Scientist: The target is a bacterial YcfA family protein, possibly just one domain of it: MPKLPQISGWKIVKLLQKEGWILVSQKGSHVKLSKDLGLGKTLVIVPQHKVLKKGTLSNILKTSNLKI

The binder is a nanobody, numbered sequentially along its chain, and it starts as: EVQLVESGGGVVQPGGSLRLSCAASGFTVGDNLMYWYRQAAGIERELIASINNDGLISYVKSVKGRFTISRDNSENTMYLQMNSLRAEDTGLYYCAKDKIDIDSAEDPTIRVDQYWGQGTLVTVSS

Here is the predicted structure of the unmutated complex.
Amino acid sequence: MPKLPQISGWKIVKLLQKEGWILVSQKGSHVKLSKDLGLGKTLVIVPQHKVLKKGTLSNILKTSNLKI
Amino acid sequence: EVQLVESGGGVVQPGGSLRLSCAASGFTVGDNLMYWYRQAAGIERELIASINNDGLISYVKSVKGRFTISRDNSENTMYLQMNSLRAEDTGLYYCAKDKIDIDSAEDPTIRVDQYWGQGTLVTVSS
Repeated sequence: MPKLPQISGWKIVKLLQKEGWILVSQKGSHVKLSKDLGLGKTLVIVPQHKVLKKGTLSNILKTSNLKI
Repeated sequence: EVQLVESGGGVVQPGGSLRLSCAASGFTVGDNLMYWYRQAAGIERELIASINNDGLISYVKSVKGRFTISRDNSENTMYLQMNSLRAEDTGLYYCAKDKIDIDSAEDPTIRVDQYWGQGTLVTVSS
């Protein structure tokens, strides 16, 4: 059931930044972004792949509440 | 013991400038990911800028081009130069440091506890 799009890590980072997440670390193929979401700073890690794995994308969307 | 002390806040007119300082002790500013936050009355505090140990600097859109984060490792101090200030920039400004090294984090999502200062008040009014 393809309810998640095929989307790149780069596009997800751009969307997160548009929603007020800021890039705090870039090591290797992974980008780390932060935003304060309640009892502390929340960190999201996004691999820079042409197409994110469905499990990785789902977890990022759930945690960040990003709508795509 | 980790301590962070913000200073440099004050009252300025719209269009004015202020330079905030974050004096640190108990760790080296240049070796750590450091943050600036602000909190206006009645709203949640907002992460607005960061600088990491590699010199990667990031800002939220609302301050980009107007605010500049920097550091001076010889003084163990981080700075926030705020230019073209607007009424909506009014608030309490904090610096912060993560309690853990996020570069070792492997989970795609974690909540990260931070050390905070007491804040310095910036009021932009005509």

Where does it sit?

Colleague: Mainly against the target's strands, around Ile22 to Lys27, Lys32 to Asp36 and Lys41 to Ile45. All structures and binding effects here are inferred by computation, not observed. Each round is compared with the parent sequence, the best design up to that point.

Scientist: If you tried S104G+A105I in CDR3, what would you anticipate for binding?

Colleague: A predicted improvement, so this becomes the parent sequence. Ile105 packs against target Leu43 and Ile45, which alanine only grazes. Gly104 gives up a faint contact with target Lys32, and binder Asp103 loses its hydrogen bond to target Ser25. The extra hydrophobic packing may outweigh those losses, though neither substitution is tested alone.

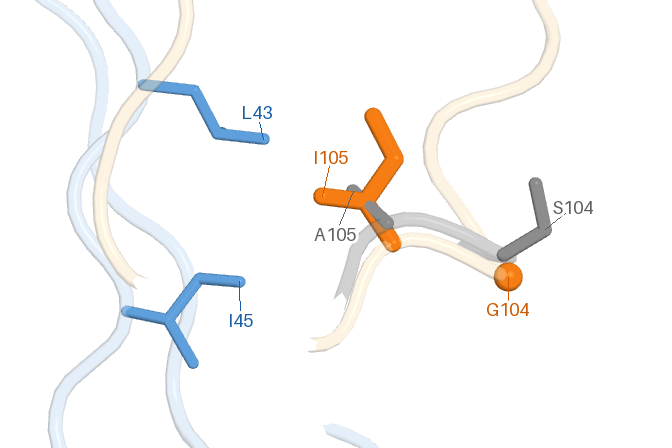
S104G+A105I beside target Leu43 and Ile45, with old side chains gray, new ones orange and target residues blue. These views use one predicted model apiece and draw its polar contacts as dashes; the text follows the consensus of the predictions, so the two can differ.

Scientist: Is V112D something I'd regret ordering?

Colleague: Probably; predicted binding gets far worse. Val112 in CDR3 rests against target Lys41, and their backbones hydrogen-bond. With aspartate, no reliable binding arrangement emerges. Despite the lysine's positive charge, this spot seems to need a nonpolar side chain.

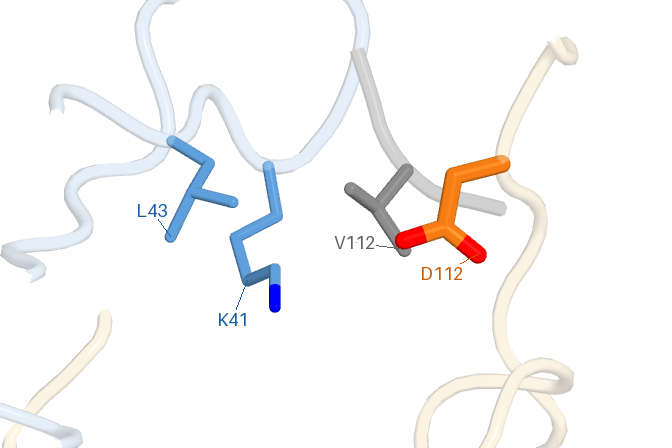
V112D laid onto the parent's pose, near target Lys41 and Leu43.

Scientist: Does D103Q+V112Y favour binding or disfavour it?

Colleague: It strongly disfavours it in the prediction, leaving no dependable pose. In the parent's CDR3, Asp103 forms a salt bridge with target Lys27, and Val112 lies against target Lys41. Lost charge, added bulk or both could be responsible.

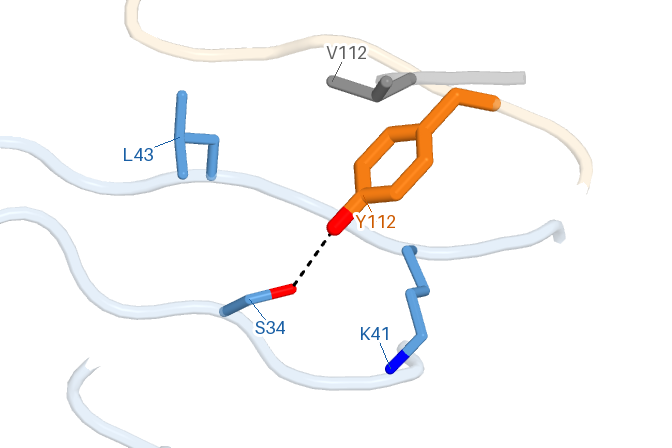
V112Y with target Ser34, Lys41 and Leu43.

Scientist: D98Y: keep or toss?

Colleague: Toss; binding is expected to worsen greatly, and the binder's placement becomes uncertain. Asp98 in CDR3 makes a salt bridge with target Lys41. A large, neutral tyrosine cannot supply that pairing, which plausibly explains the drop.

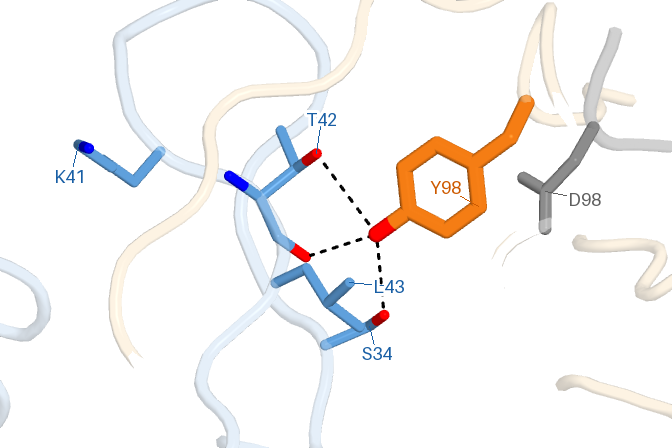
D98Y with target Ser34, Lys41, Thr42 and Leu43.

Scientist: Is binding impaired by Y35A+Y59V?

Colleague: Yes, severely, according to the prediction, which finds no convincing complex. Tyr35 in CDR1 both hydrogen-bonds to and leans on target Lys41, whereas Tyr59 in CDR2 just brushes target Ile22. That makes losing Tyr35 the likelier cause, although the pair doesn't separate them.

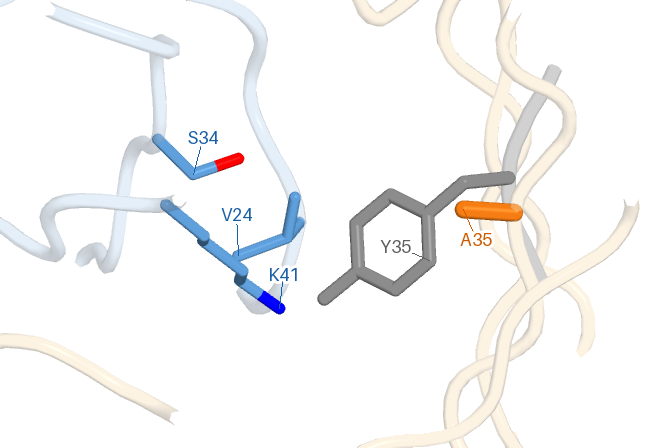
Y35A with target Val24, Ser34 and Lys41.

Scientist: What would you expect from I110V+R111K in CDR3?

Colleague: Essentially no change in predicted binding, so the parent sequence stays. Val110 retains isoleucine's backbone hydrogen bond with target Leu43. Arg111 hydrogen-bonds to the backbone of target Leu39 and packs against that loop, while lysine only skims it. Those arginine contacts appear dispensable here.

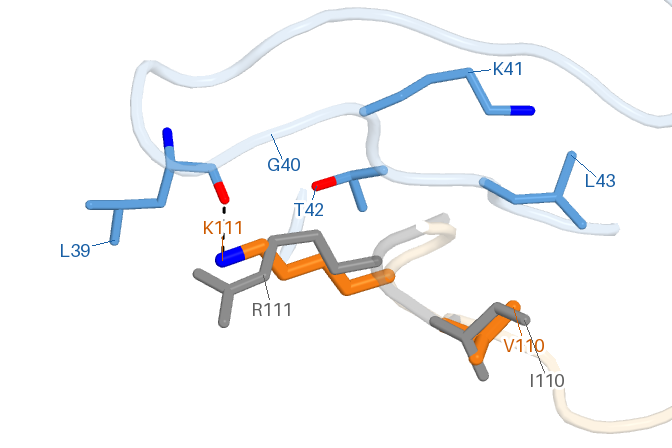
I110V+R111K along target Leu39 through Leu43.

Scientist: Would I regret ordering S50Y+Y59H in CDR2?

Colleague: Probably; computed binding gets worse. Unlike the small serine, Tyr50 packs against target Ile22 and hydrogen-bonds to the backbone of target Leu23, while His59 loses tyrosine's light touch on Ile22. The binder shifts, gaining contacts through its Tyr35 and Asn52, but losing packing on target Lys41 and Ser34 and a salt bridge to target Asp36. Making room for the new ring may cost more than it brings.

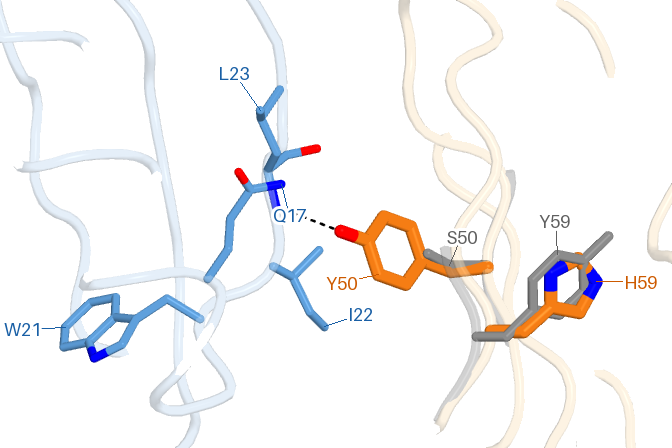
S50Y+Y59H near target Gln17, Trp21, Ile22 and Leu23, with the old binder laid onto the new pose.

Scientist: Does R111W+Q114E in CDR3 help binding or hinder it?

Colleague: Neither, the prediction suggests, so it isn't carried forward. Glu114 keeps glutamine's packing on target Lys41 and adds a salt bridge, while Trp111 loses arginine's hold on target Leu39. Elsewhere, a hydrogen bond to target Ser25 returns and one to target Val24 goes. The gains and losses may cancel.

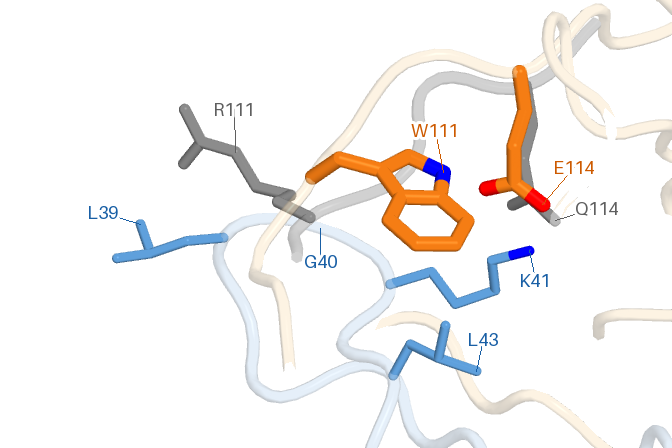
R111W+Q114E with target Leu39, Gly40, Lys41 and Leu43.

Scientist: S50G+E106R: keep or toss, binding-wise?

Colleague: Keep; predicted binding improves, making this the parent sequence. Before and after, position 50 in CDR2 hardly meets target Ile22, and position 106 in CDR3 hardly meets target Ile45. The new packing is in the binder's framework: Leu47 against target Lys41, and Val60 against target Gly20. The binder may settle more snugly, but the substituted residues' own contacts don't explain the gain.

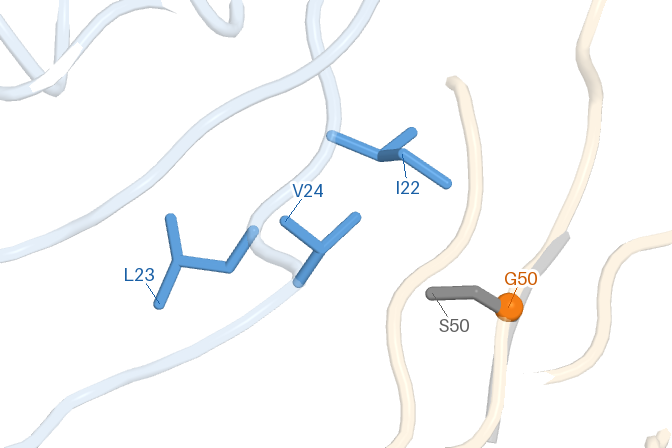
S50G with target Ile22, Leu23 and Val24.

Scientist: Is binding impaired by V112I?

Colleague: Not at all; it's predicted to be enhanced, and Ile112 joins the parent sequence. It preserves valine's backbone hydrogen bond and packing with target Lys41 and also reaches target Leu43. One extra carbon seems to fill this hydrophobic spot better.

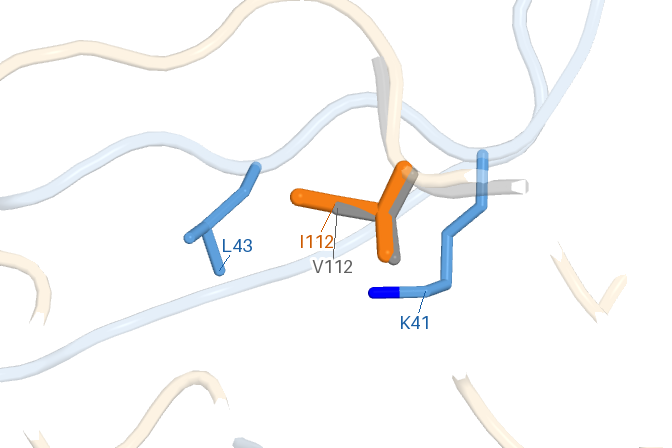
V112I with target Lys41 and Leu43.

Scientist: If you tried D103Q alone, what would you anticipate?

Colleague: A steep decline in predicted binding, with no trustworthy pose. In this parent, Asp103 lies against target Lys27 and makes a backbone hydrogen bond to target Lys32. Glutamine is longer and neutral, so a short acid probably suits these lysines better.

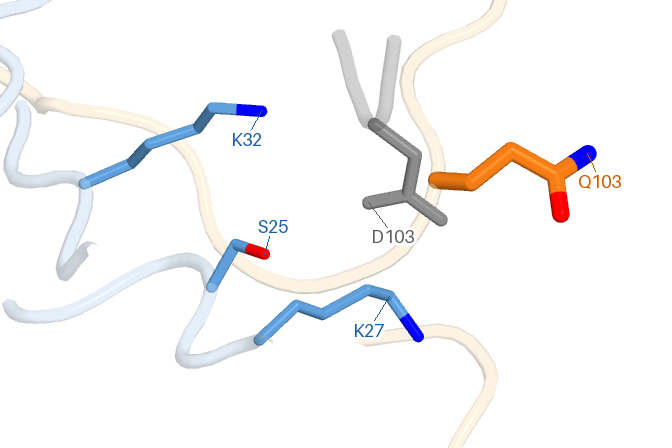
D103Q laid onto the parent's pose, near target Ser25, Lys27 and Lys32.

Scientist: Is Y59F+D103Q an order I'd regret?

Colleague: Probably; modelled binding is far worse, although there is a pose to inspect. Phe59 brushes target Ile22 as tyrosine does. Gln103 keeps the backbone bond to target Lys32 and hydrogen-bonds to target Lys27, but binder Asp54 loses its salt bridge to Lys27, and packing on target Val24 and Asn59 is reduced. A neutral hydrogen bond apparently doesn't replace the acid.

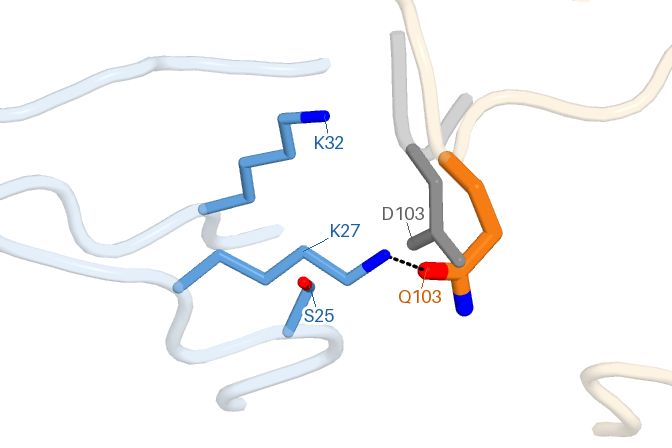
D103Q with target Ser25, Lys27 and Lys32.

Scientist: Does D107P+R111K in CDR3 favour binding or disfavour it?

Colleague: It's predicted to disfavour it heavily. Pro107 packs against target Ile45, which aspartate scarcely reaches, but Lys111 loses arginine's grip on target Leu39. Binder Ile105 also loses its backbone bond to target Lys32, and binder Pro108 its packing on target Asn59. Since R111K is tolerated in an earlier pairing, I suspect proline constrains the loop, though that isn't isolated.

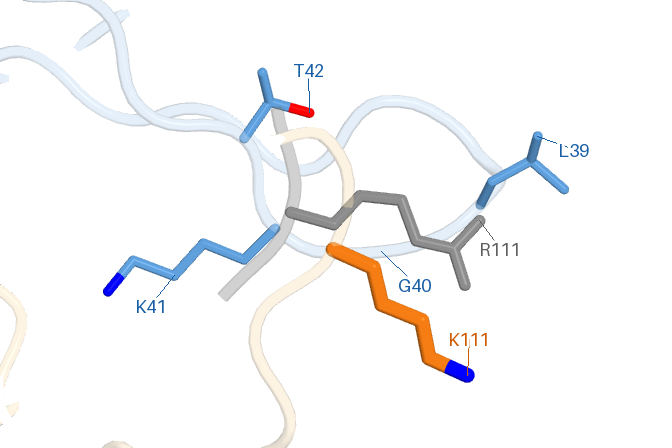
R111K along target Leu39 through Thr42.

Scientist: Keep or toss I110Q+I112Y?

Colleague: Toss; expected binding falls sharply, and the binder finds no clear placement. In this parent's CDR3, Ile110 touches the target only lightly, while Ile112 fits against target Lys41 and Leu43. Tyrosine may be too bulky there, but both rounds containing it also carry another substitution.

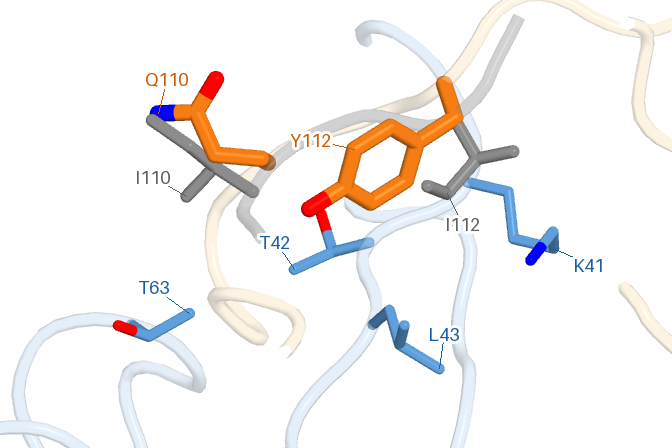
I110Q+I112Y laid onto the parent's pose, near target Lys41, Thr42, Leu43 and Thr63.

Scientist: Does I102S impair binding?

Colleague: Yes, badly, in a prediction that yields no reliable complex. Ile102 in CDR3 covers target Val24 and Leu43 and makes a backbone hydrogen bond to target Lys32. Serine could in principle keep that bond, so the missing hydrophobic side chain is the likely problem.

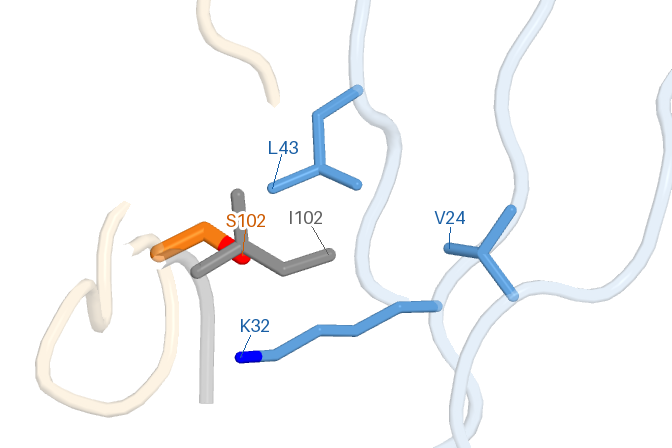
I102S with target Val24, Lys32 and Leu43.

Scientist: What outcome would you anticipate for S58T in CDR2?

Colleague: A large decline in computed binding. Both serine and threonine touch target Leu23 and hydrogen-bond to its backbone, but threonine lacks serine's packing on target Ile22. The added methyl may fit poorly, though so small a contact change doesn't account for the size of the drop.

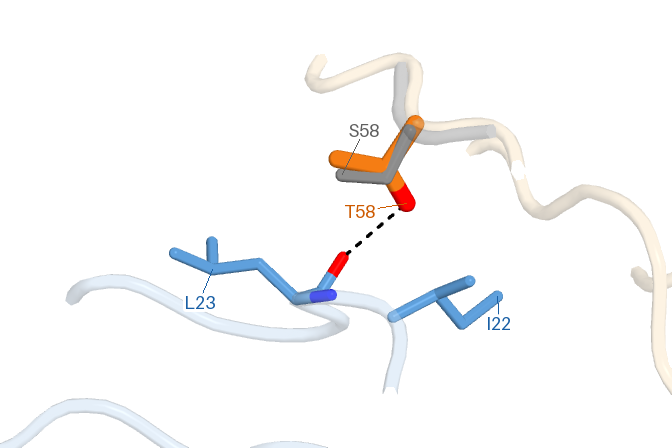
S58T with target Ile22 and Leu23.

Scientist: Would I regret ordering G50R+R111I?

Colleague: Probably; predicted binding is far worse, with no credible pose. Arginine puts a long, charged chain where CDR2's Gly50 just grazes target Ile22, and isoleucine's side chain cannot reproduce the hydrogen bond from CDR3's Arg111 to target Leu39. Other rounds tolerate replacing Arg111, so crowding at position 50 is my tentative reading.

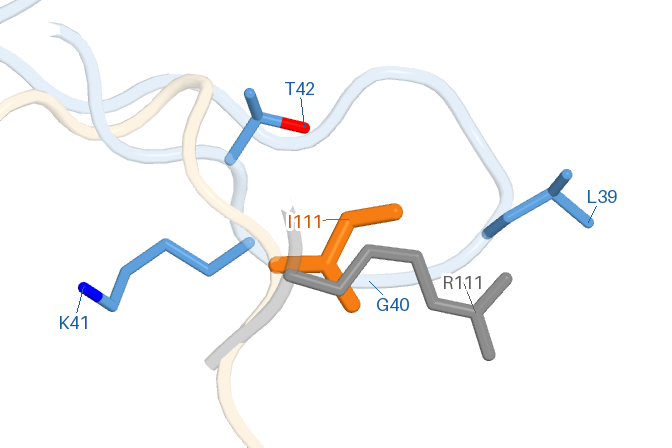
R111I laid onto the parent's pose, along target Leu39 through Thr42.

Scientist: Does L56Y in CDR2 work for binding or against it?

Colleague: Strongly against it, by prediction. Leu56 spans target Leu23, Val24 and Ser25, while tyrosine holds only Leu23. Binder Asn52 also loses its hydrogen bond to the backbone of target Val24, and binder Pro108 its packing on target Asn59. The flat ring seems to follow this strand less well than leucine.

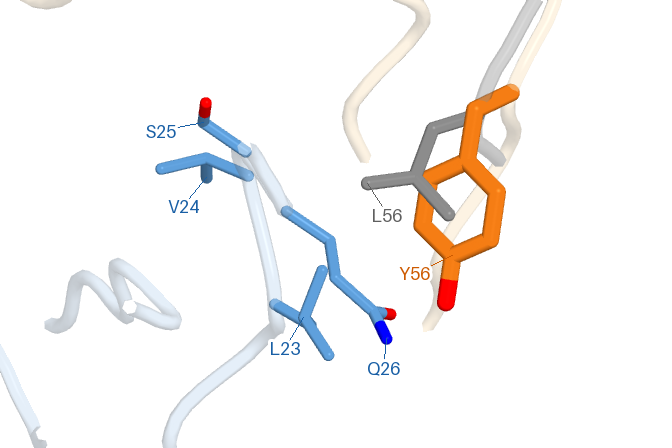
L56Y along target Leu23 through Gln26.

Scientist: Which design comes out best overall?

Colleague: The one carrying S50G+S104G+A105I+E106R+V112I. Its predicted binding is far better than the starting design's, with moderate confidence in the interface. Its sequence is: EVQLVESGGGVVQPGGSLRLSCAASGFTVGDNLMYWYRQAAGIERELIAGINNDGLISYVKSVKGRFTISRDNSENTMYLQMNSLRAEDTGLYYCAKDKIDIDGIRDPTIRIDQYWGQGTLVTVSS

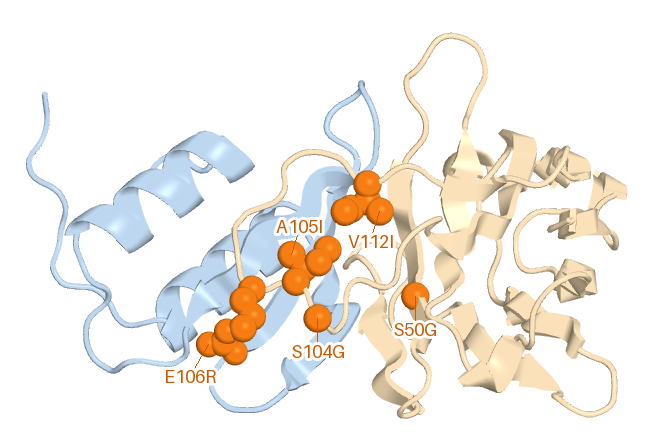
The whole final complex, with the target pale blue, the binder pale orange and side chains that differ from the start as orange spheres.

Scientist: So what does this target want from a binder?

Colleague: The predictions favour branched, nonpolar side chains over its strands: binder Ile102, Ile105 and Ile112 around target Leu43, and binder Leu56 along target Leu23 to Ser25, alongside backbone hydrogen bonds from CDR3. They also favour partners for its lysines: binder Asp98 and probably Tyr35 for target Lys41, and binder Asp103 and Asp54 near target Lys27. Binder position 58 does better with serine than threonine, and 50 seems best kept small, while 110, 111 and 114 accept some changes.

They argue against removing the acids at binder positions 98 and 103, putting serine at 102 or aspartate at 112, and placing tyrosine at 56. Bulky residues at 50 or 112 and proline at 107 also look risky, though that evidence comes only from paired substitutions.